# Reshaping a nanobody against an actinomycete protein

The nanobody covers a patch where a helix on the target runs into a loop and a strand, with neighbouring loops and strands completing the surface. Hydrophobic side chains lie among exposed backbone groups and polar residues. The target is known as a protein often found in actinomycetes clustered with signal peptidase and/or RNaseHII.

Target sequence: MSAYDIEAYENEQQLELYHEYRDVVGLFNFVVETERRFYLANYADVQMHQSAAGDIYFEVVMDDVWVWDIYRPSRFVKRVRVVTFKDVNVEELNKPEIEMPPSQV

Starting nanobody: EVQLVESGGGLVQPGGSLRLSCAASGFTFSDYEMSWVRQAPGKGLEWIGRIGSDGQPAYNPSLKSLVTISRDNSKNTLYLQMNSLRAEDTATYYCARKDLDENRRVYWGQGTTVTVSS

Backbone model:
């Protein structure tokens, strides 16, 4: 398998994943980003801890979670727990996308 | 507490029809937009559609002719009617409530499983 064949497969899978994301993002409360992955979640709790060596790390627990990962067999899972020594970004998504259009009726 | 409980799943033959229900409690059901989503085994989520508090549905274009979403506010129940079922419709089906105001909560049910098999 050449590097070209692997990259072409991954590009196609990323496009499919983006389309899935666009279809479902409105059904989650939060975006959670870690250095490894992007998540959509209904609930997210971030706890900061300190190791015995003094290093700060984060424990992130999420419920009703969609995981941006092209290699994952099922992208929606009921609960994910992540531990990381890197930054964690959590944003609320609970805005409608602006008005859209509609129209009437 | 908010609860959403899906029911109506089961084994069904290809070509058949099935109506799923989502019983809601713990909130004023008539105030909220409701949605259906599904996940086939080993696959990602597929959005099926939503129905607003005004009773107006919107659907995934690829499923629009195959499904009907309705609600009965007097019974606090959301429905998904599916027709002409095929093996690819085998999935766990979830209902979800999205809060459209500043409280911004989304709640999901536990899912009900539909298996379409000959």
């Amino acid at each position: 398998m050449s590097a070209y064949d692997i990259e072409a497969y991954e590009n196609e899978q990323q496009l499919e994943l983006y389309h899935e994301y666009r279809d479902v993002v409105g059904l989650f409360n939060f975006v959670v980003e870690t250095e490894r992955r992007f998540y959509l979640a209904n609930y997210a709790d971030v706890q900061m801890h300190q190791s015995a060596a003094g290093d700060i790390y984060f424990e992130v627990v999420m419920d009703d979670v969609w995981v941006w990962d092209i290699y994952r067999p099922s992208r929606f899972v009921k609960r994910v727990r992540v531990v990381t020594f890197k930054d964690v970004n959590v944003e609320e998504l609970n805005k409608p996308e602006i008005e859209m259009p509609p129209s009437q009726v | 507490e908010v609860q959403l409980v899906e029911s109506g799943g089961g084994l069904v033959q290809p070509g058949g029809s099935l109506r799923l229900s989502c019983a809601a409690s713990g909130f004023t059901f008539s105030d909220y937009e409701m949605s259906w989503v599904r996940q086939a085994p080993g696959k990602g989520l597929e959005w099926i559609g939503r129905i607003g508090s005004d009773g107006q549905p919107a659907y995934n274009p690829s499923l629009k002719s195959l499904v009907t979403i309705s609600r009965d506010n007097s019974k606090n129940t959301l429905y998904l009617q599916m027709n002409s079922l095929r093996a690819e419709d085998t999935a766990t089906y979830y209902c979800a409530r999205k809060d459209l105001d500043e409280n911004r909560r989304v709640y999901w049910g536990q899912g009900t499983t539909v298996t379409v098999s000959s």

All structures and binding outcomes here come from computation rather than experiment. Residues are numbered sequentially along each chain, not by an antibody scheme.

At the start, the nanobody's framework residues L45, Y94 and W108 gather around target F76, while V106 in its CDR3 loop lies against target L27, F28 and N29. Each mutant is compared with the parent, the best design so far.

## 1. P57T/V106A

P57T/V106A is expected to reduce affinity. In the parent, CDR2 residue P57 has no steady contact, whereas V106 packs against the target and bonds through its backbone to target N29 and N42. Alanine trims that hydrophobic side chain, which may cost packing. The mutant has no reliable pose, however, and neither substitution is tested alone. The starting design remains the parent.

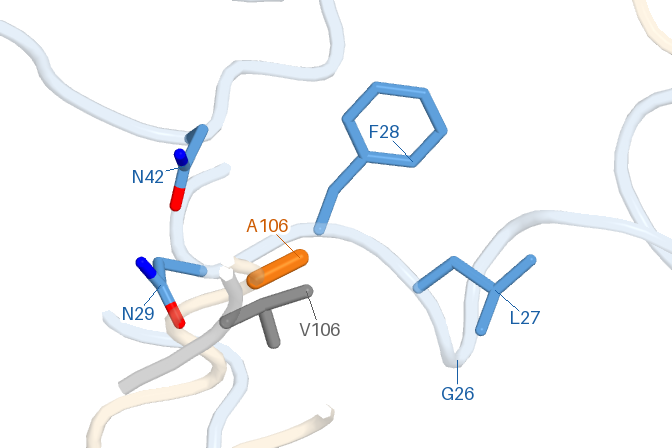
V106A, overlaid on the parent's pose, with the old side chain gray, the new one orange and target residues, including L27, F28 and N29, blue. Only one of the repeated predictions is pictured each time, with dashes for its possible hydrogen bonds; the discussion ignores those that don't recur across predictions.

## 2. S53A/K98A/D99R

Lower affinity is also expected for S53A/K98A/D99R. S53 in CDR2 makes no lasting contact. In CDR3, K98 hydrogen-bonds to the backbone of target G26, and D99 grazes target N94. Alanine cannot supply lysine's side-chain bond, a possible cost, but the model does not place this mutant well enough to show what the arginine does.

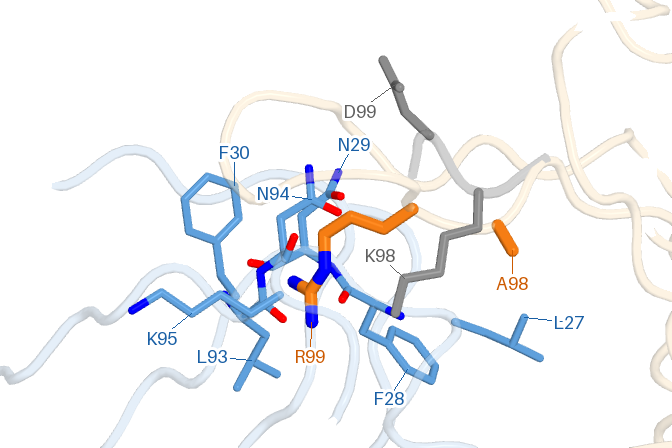
D99R and K98A on the parent's pose, near target L27, F28, N29 and N94.

## 3. K98A/D99R/D101S

The combination K98A/D99R/D101S is expected to reduce affinity. The same CDR3 pair now comes with a serine in place of D101, which only brushes target N94. Again the lysine that bonds to target G26 is removed, and the loop becomes more positive. With the binding geometry unresolved, the cause stays open.

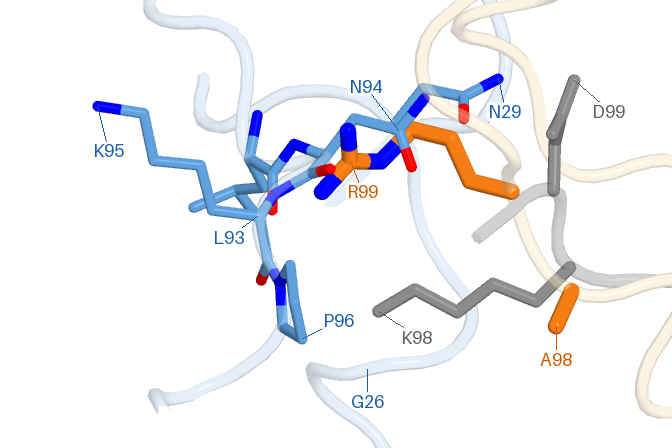
D99R and K98A superimposed on the parent, beside target G26, N29, L93 and N94.

## 4. S53A/L100D/D101S

S53A/L100D/D101S is expected to enhance affinity. Binder positions 53 and 100 have no steady contact before or after, and position 101 loses its faint touch on target N94. Elsewhere, framework G109 gains a backbone hydrogen bond to target K78. Replacing a leucine and moving a negative charge may alter how CDR3 sits, though the local contacts do not explain the gain. This mutant becomes the parent.

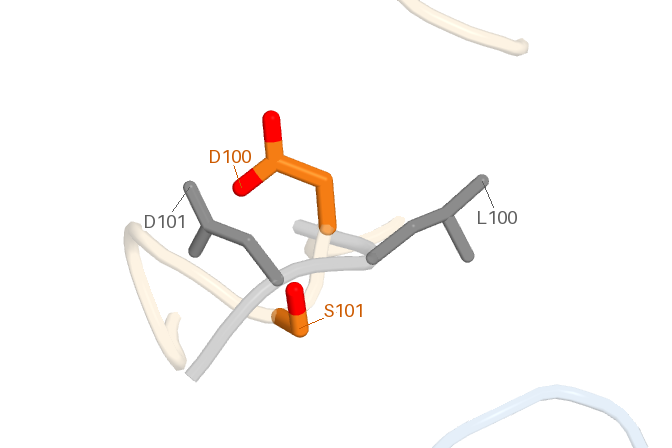
D101S and L100D, with no target residue close enough to draw.

## 5. S35F/R105L/V106F

A large reduction in affinity is expected from S35F/R105L/V106F. In the parent, S35 in CDR1 skims target L27, R105 skims target N29, and V106 rests against both. Two phenylalanines so near target L27 could crowd the interface, although no trustworthy pose is available to confirm this. The substitutions are dropped.

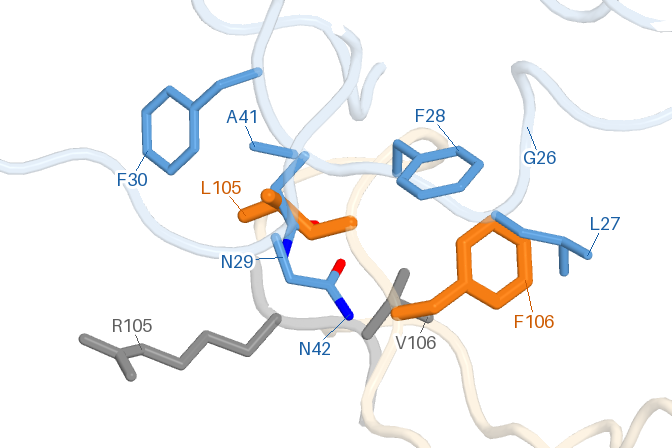
V106F and R105L on the parent's pose, with target L27, F28, N29 and N42.

## 6. K98A/D99R/V106A

Together, K98A/D99R/V106A are expected to enhance affinity greatly. Where D99 only grazed target N94, R99 hydrogen-bonds to it and to the backbone of target V25 and F28. It also forms a backbone-to-backbone bond with target G26 and packs against target G26 and L93. Arginine's reach and hydrogen-bond donors plausibly suit this loop's exposed carbonyls.

A98 touches the target only lightly. A106 lies against target L27 and F28 and keeps the backbone bond to target N29, though not to N42. Binder S35 and A96 now pack against target L27, and binder R105 against target N29, while Q39 loses its packing with target S74.

Each substitution appeared earlier in an unsuccessful mutant, so the benefit seems to depend on their combination, the changed parent, or both. Perhaps the two alanines let the loop settle where arginine can engage. All three are carried forward in the new parent.

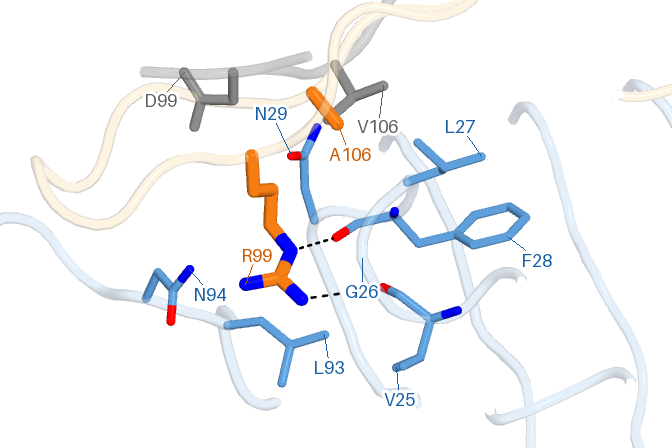
V106A and D99R with target V25, G26, L27, F28, N29, L93 and N94.

## 7. R99H/R105L/Y107Q

With R99H/R105L/Y107Q, affinity is expected to fall sharply. Histidine is probably too short to reproduce R99's bonds. Leucine cannot keep the salt bridge to target E92 that R105 makes in the parent while lying against target N29 and F30. Y107 has only a glancing contact with target N42. The mutant's own contacts are uncertain, and the parent stands.

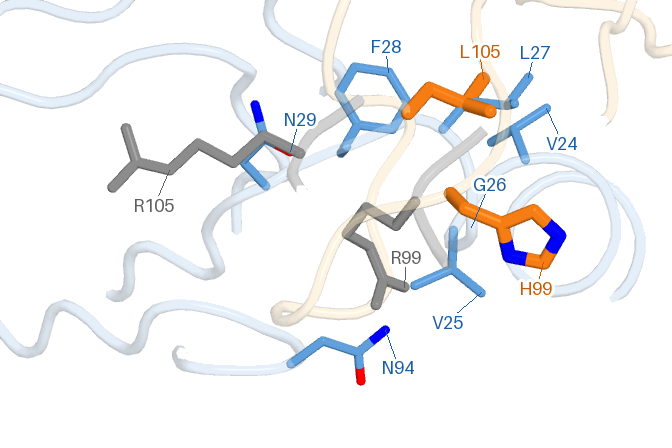
R99H and R105L overlaid on the parent, near target V25, G26, F28 and N29.

## 8. R99A/N103S

R99A/N103S is expected to reduce affinity substantially. A99 merely brushes target G26 and N29, with none of arginine's hydrogen bonds, and S103 gives up the packing of N103 against target N94. Binder A96 also loses its packing with target L27, and R105 its salt bridge to target E92. These wider losses suggest that the CDR3 contacts support one another.

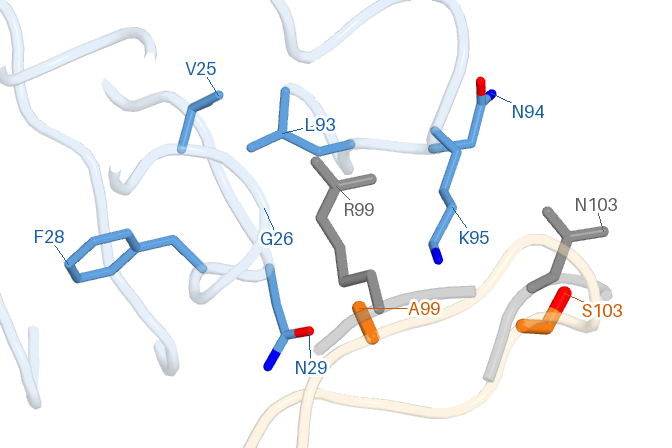
R99A and N103S beside target G26, N29, L93 and N94.

## 9. S35M/R99V

Much weaker binding is predicted for S35M/R99V. Valine has no side-chain donors to replace those R99 offers the target backbone, and methionine adds bulk where the small S35 already meets target L27. Either could be responsible, as the mutant finds no dependable placement.

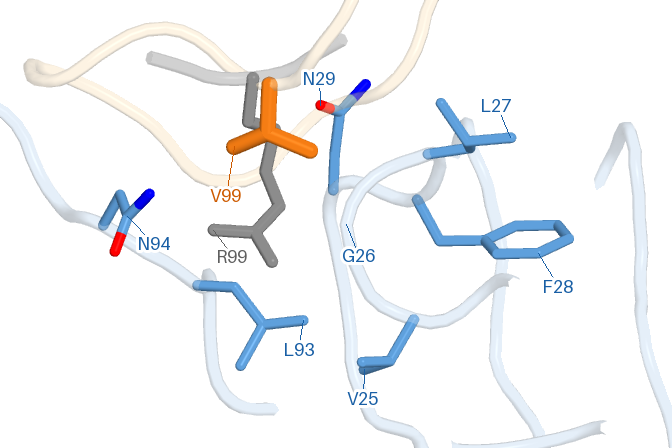
R99V on the parent's pose, among target V25, G26, L27 and F28.

## 10. R99H/A106N

The pair R99H/A106N is expected to reduce affinity markedly. H99 rests against target K95 and makes none of arginine's bonds. N106 hydrogen-bonds to the backbone of target L27 and packs against target N29, but lacks alanine's hydrophobic contacts. Binder S35 and A96 lose their packing with target L27, as does W47 with target D23. The new polar bond apparently cannot repay these losses.

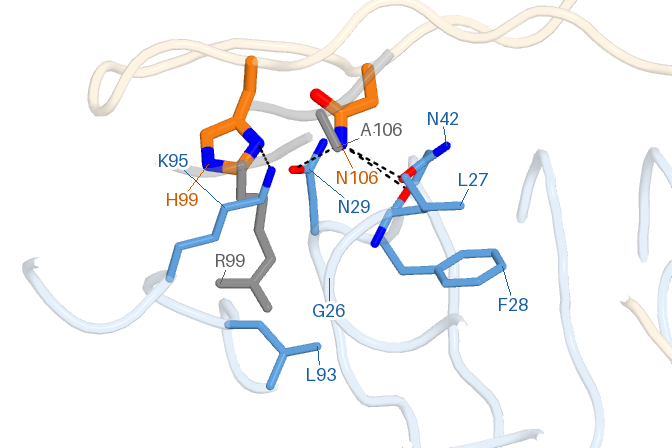
A106N and R99H with target L27, F28, N29 and K95.

## 11. R99S/N103I/R105K

For R99S/N103I/R105K, the expected result is a steep loss of affinity. Serine is far shorter than R99, and isoleucine puts a nonpolar group where N103 meets target N94. Lysine preserves the charge at binder position 105, which seems insufficient to offset the other changes. No convincing pose emerges, so these readings rest on the parent's contacts.

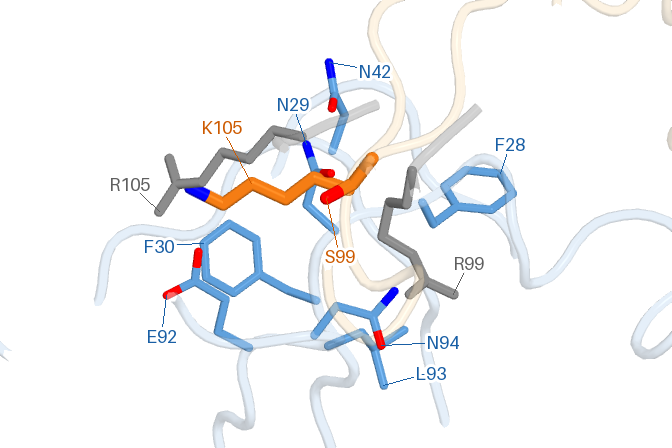
R99S and R105K superimposed on the parent, near target F28, N29, F30 and E92.

## 12. D100I/N103H/A106T

D100I/N103H/A106T is expected to reduce affinity considerably. In the parent, D100 grazes target N94 and N103 packs against it, while A106 fits against target L27 and F28. A branched, polar threonine may suit that hydrophobic spot poorly, but the mutant's geometry is uncertain. Keeping R99 is evidently not enough to preserve the predicted interface.

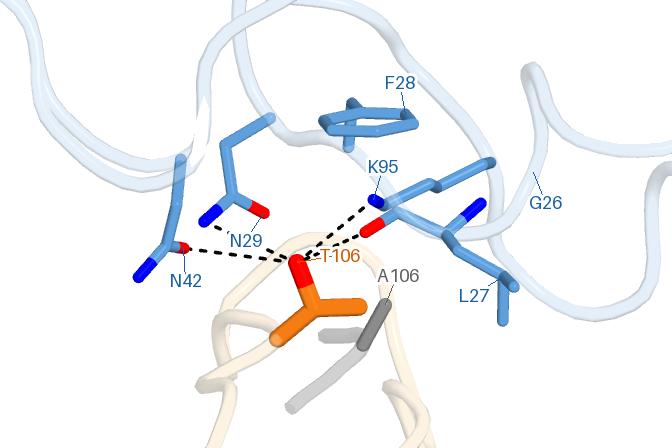
A106T beside target L27, F28, N29 and N42.

## 13. A96L/R105Y

Affinity is expected to drop a long way with A96L/R105Y. L96, at the base of CDR3, still packs against target L27. Y105 contacts target N29 and hydrogen-bonds to target E92, but a neutral side chain cannot form the salt bridge. The pose shifts, and binder S35, W47 and R99 lose interactions with target L27, D23 and V25, respectively. Added bulk, lost charge or both may displace the nanobody.

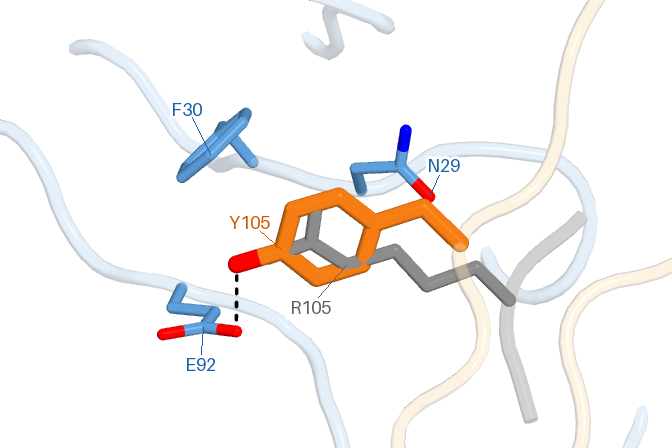
R105Y with target N29, F30 and E92.

## 14. R99Y/R105G/Y107G

R99Y/R105G/Y107G is expected to reduce affinity. Y99 packs against target N29 and N94 without arginine's hydrogen bonds. G105 loses the salt bridge but gains a backbone bond to target N42, and G107 lightly touches target N42 and D64. Binder Q39 regains packing with target S74, while A106 loses it with target L27. The replacement contacts may explain why this setback is milder than others that remove R99.

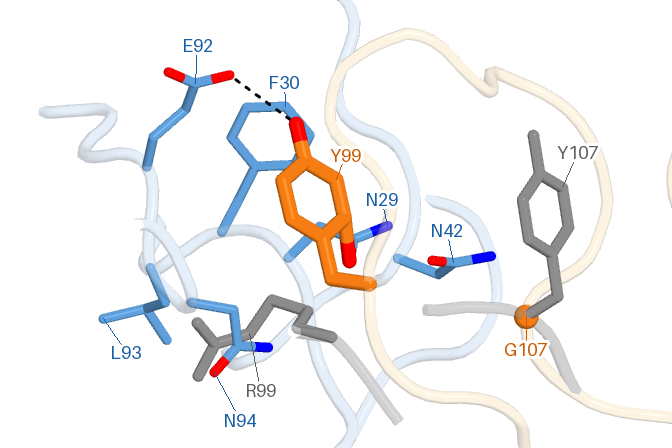
R99Y and Y107G, with the parent laid onto the mutant's pose, near target N29, N42 and N94.

## 15. N103Y/Y107P

A major loss of affinity is expected for N103Y/Y107P. Tyrosine is much larger than the asparagine that meets target N94. Although Y107 scarcely contacts target N42, it sits between binder A106 and W108, which both engage target L27 and F28. Proline could distort this stretch of backbone, a conjecture in the absence of a reliable pose.

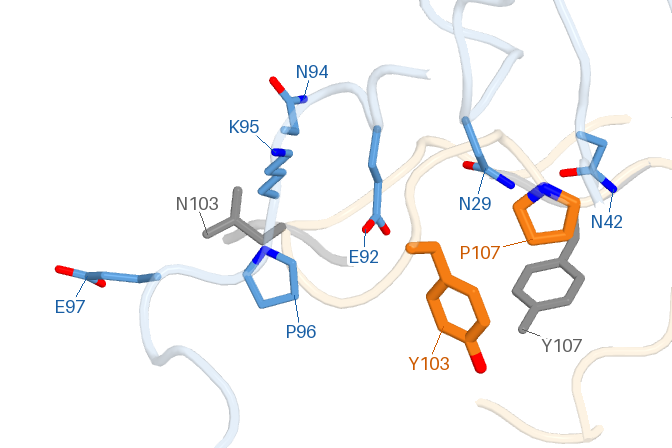
N103Y and Y107P on the parent's pose, with target N29, N42, E92 and N94.

## 16. R99L/N103S/R105F

The substitutions R99L/N103S/R105F are expected to reduce affinity severely. Both arginines give way to hydrophobic side chains that can neither donate bonds to the target backbone nor pair with target E92. Serine also shortens the residue facing target N94. Lost polar interactions are a likely cause, though the model cannot settle on an arrangement for this complex.

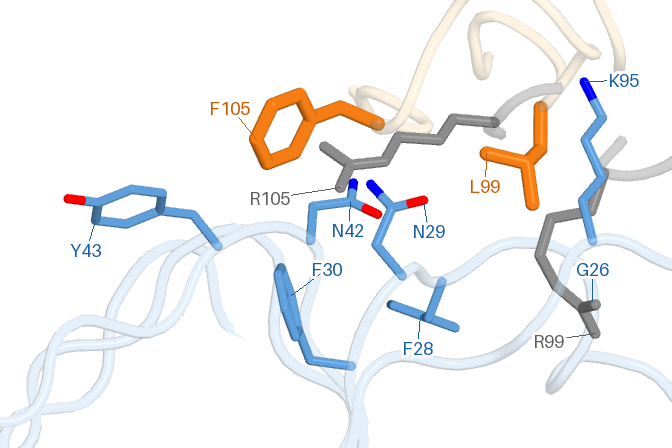
R99L and R105F near target G26, F28, N29 and F30.

## 17. R99I/N103T/A106F

R99I/N103T/A106F gives far lower predicted affinity. Isoleucine removes R99's side-chain donors, threonine changes the contact with target N94, and phenylalanine places a ring where a methyl group meets target L27 and F28. The new contacts cannot be read with confidence. Both mutants carrying F106 fare badly, which is consistent with limited room, but neither isolates it.

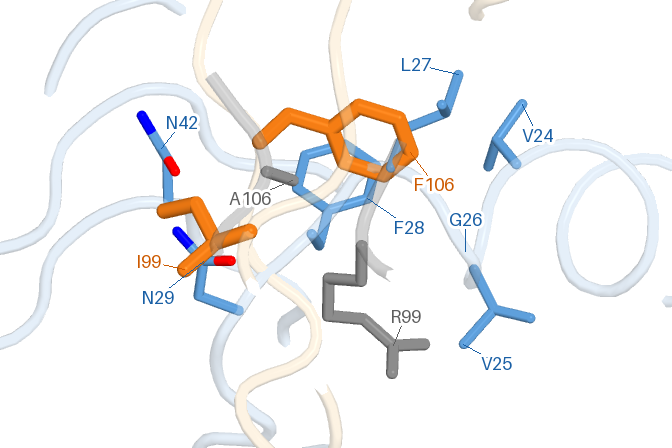
A106F and R99I overlaid on the parent, beside target G26, L27, F28 and N29.

## 18. G52E/D100S/N103D

Reduced affinity is expected from G52E/D100S/N103D. Position 52 in CDR2 has no steady contact as either residue. S100 stays at the rim, brushing target N94 and P96, while D103 loses the packing that N103 has against target N94. That loss may contribute, as may the extra negative charge near an acidic target. The parent is still mutant 6.

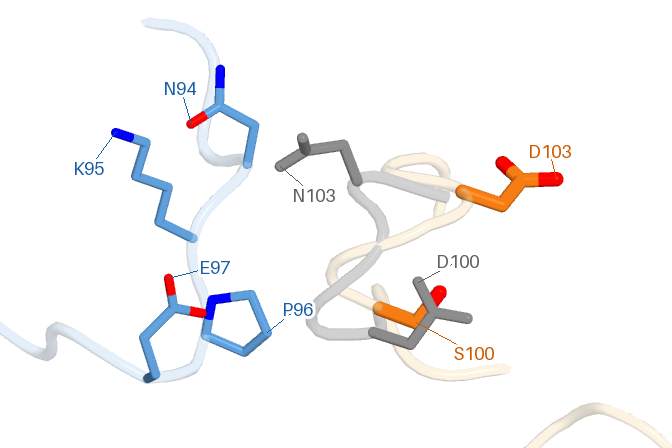
N103D and D100S with target N94, K95, P96 and E97.

## 19. G52K/A58D

G52K/A58D is expected to enhance affinity. Neither CDR2 position makes a steady target contact before or after, so direct contacts do not account for the gain. An indirect effect on loop shape or charge distribution is possible. Both substitutions are kept.

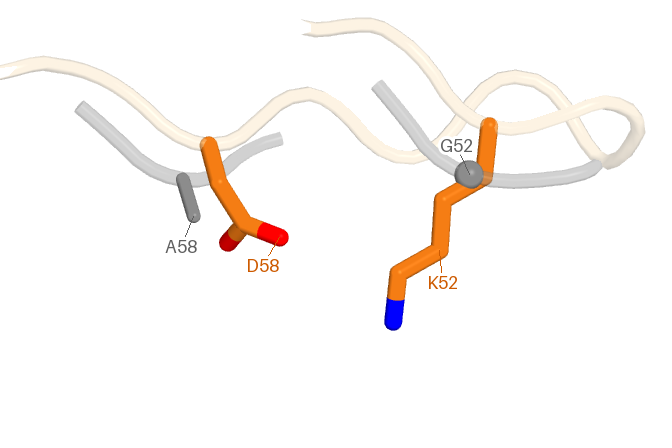
G52K and A58D, with no target residue near enough to be shown.

## What this target wants from a binder

Mutant 19 is the best design overall, with much higher predicted affinity than the starting nanobody. It carries G52K/S53A/A58D/K98A/D99R/L100D/D101S/V106A, and its interface is modelled with confidence.

Final nanobody: EVQLVESGGGLVQPGGSLRLSCAASGFTFSDYEMSWVRQAPGKGLEWIGRIKADGQPDYNPSLKSLVTISRDNSKNTLYLQMNSLRAEDTATYYCARARDSENRRAYWGQGTTVTVSS

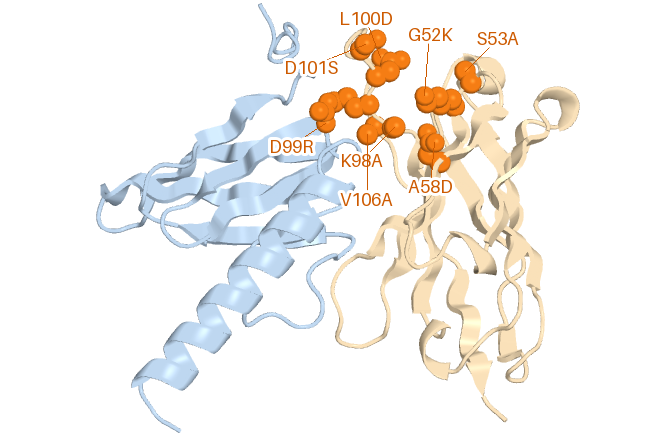
The whole final complex, with the target pale blue, the nanobody pale orange and side chains that differ from the start as orange spheres.

The predictions favor a binder that covers the target's hydrophobic side chains and bonds to the backbone around them. Framework L45, Y94 and W108 together cover target V24, L27, F28, W66 and F76, while binder Q39, K43 and G109 hydrogen-bond along the target loop from P73 to K78. These framework positions are never varied, so their alternatives remain untested.

In CDR3, the predictions favor arginine at 99, reaching the backbone of target V25 and F28, and arginine at 105, pairing with target E92. They also favor small residues around target L27, namely binder S35, A96 and A106, with A98 beside R99. The substitutions at 98, 99 and 106 are best treated as a set.

The changes to avoid are replacing either arginine, adding bulk around target L27, and putting proline next to binder W108. Because every mutant combines substitutions, these preferences are patterns across designs rather than isolated effects of single residues.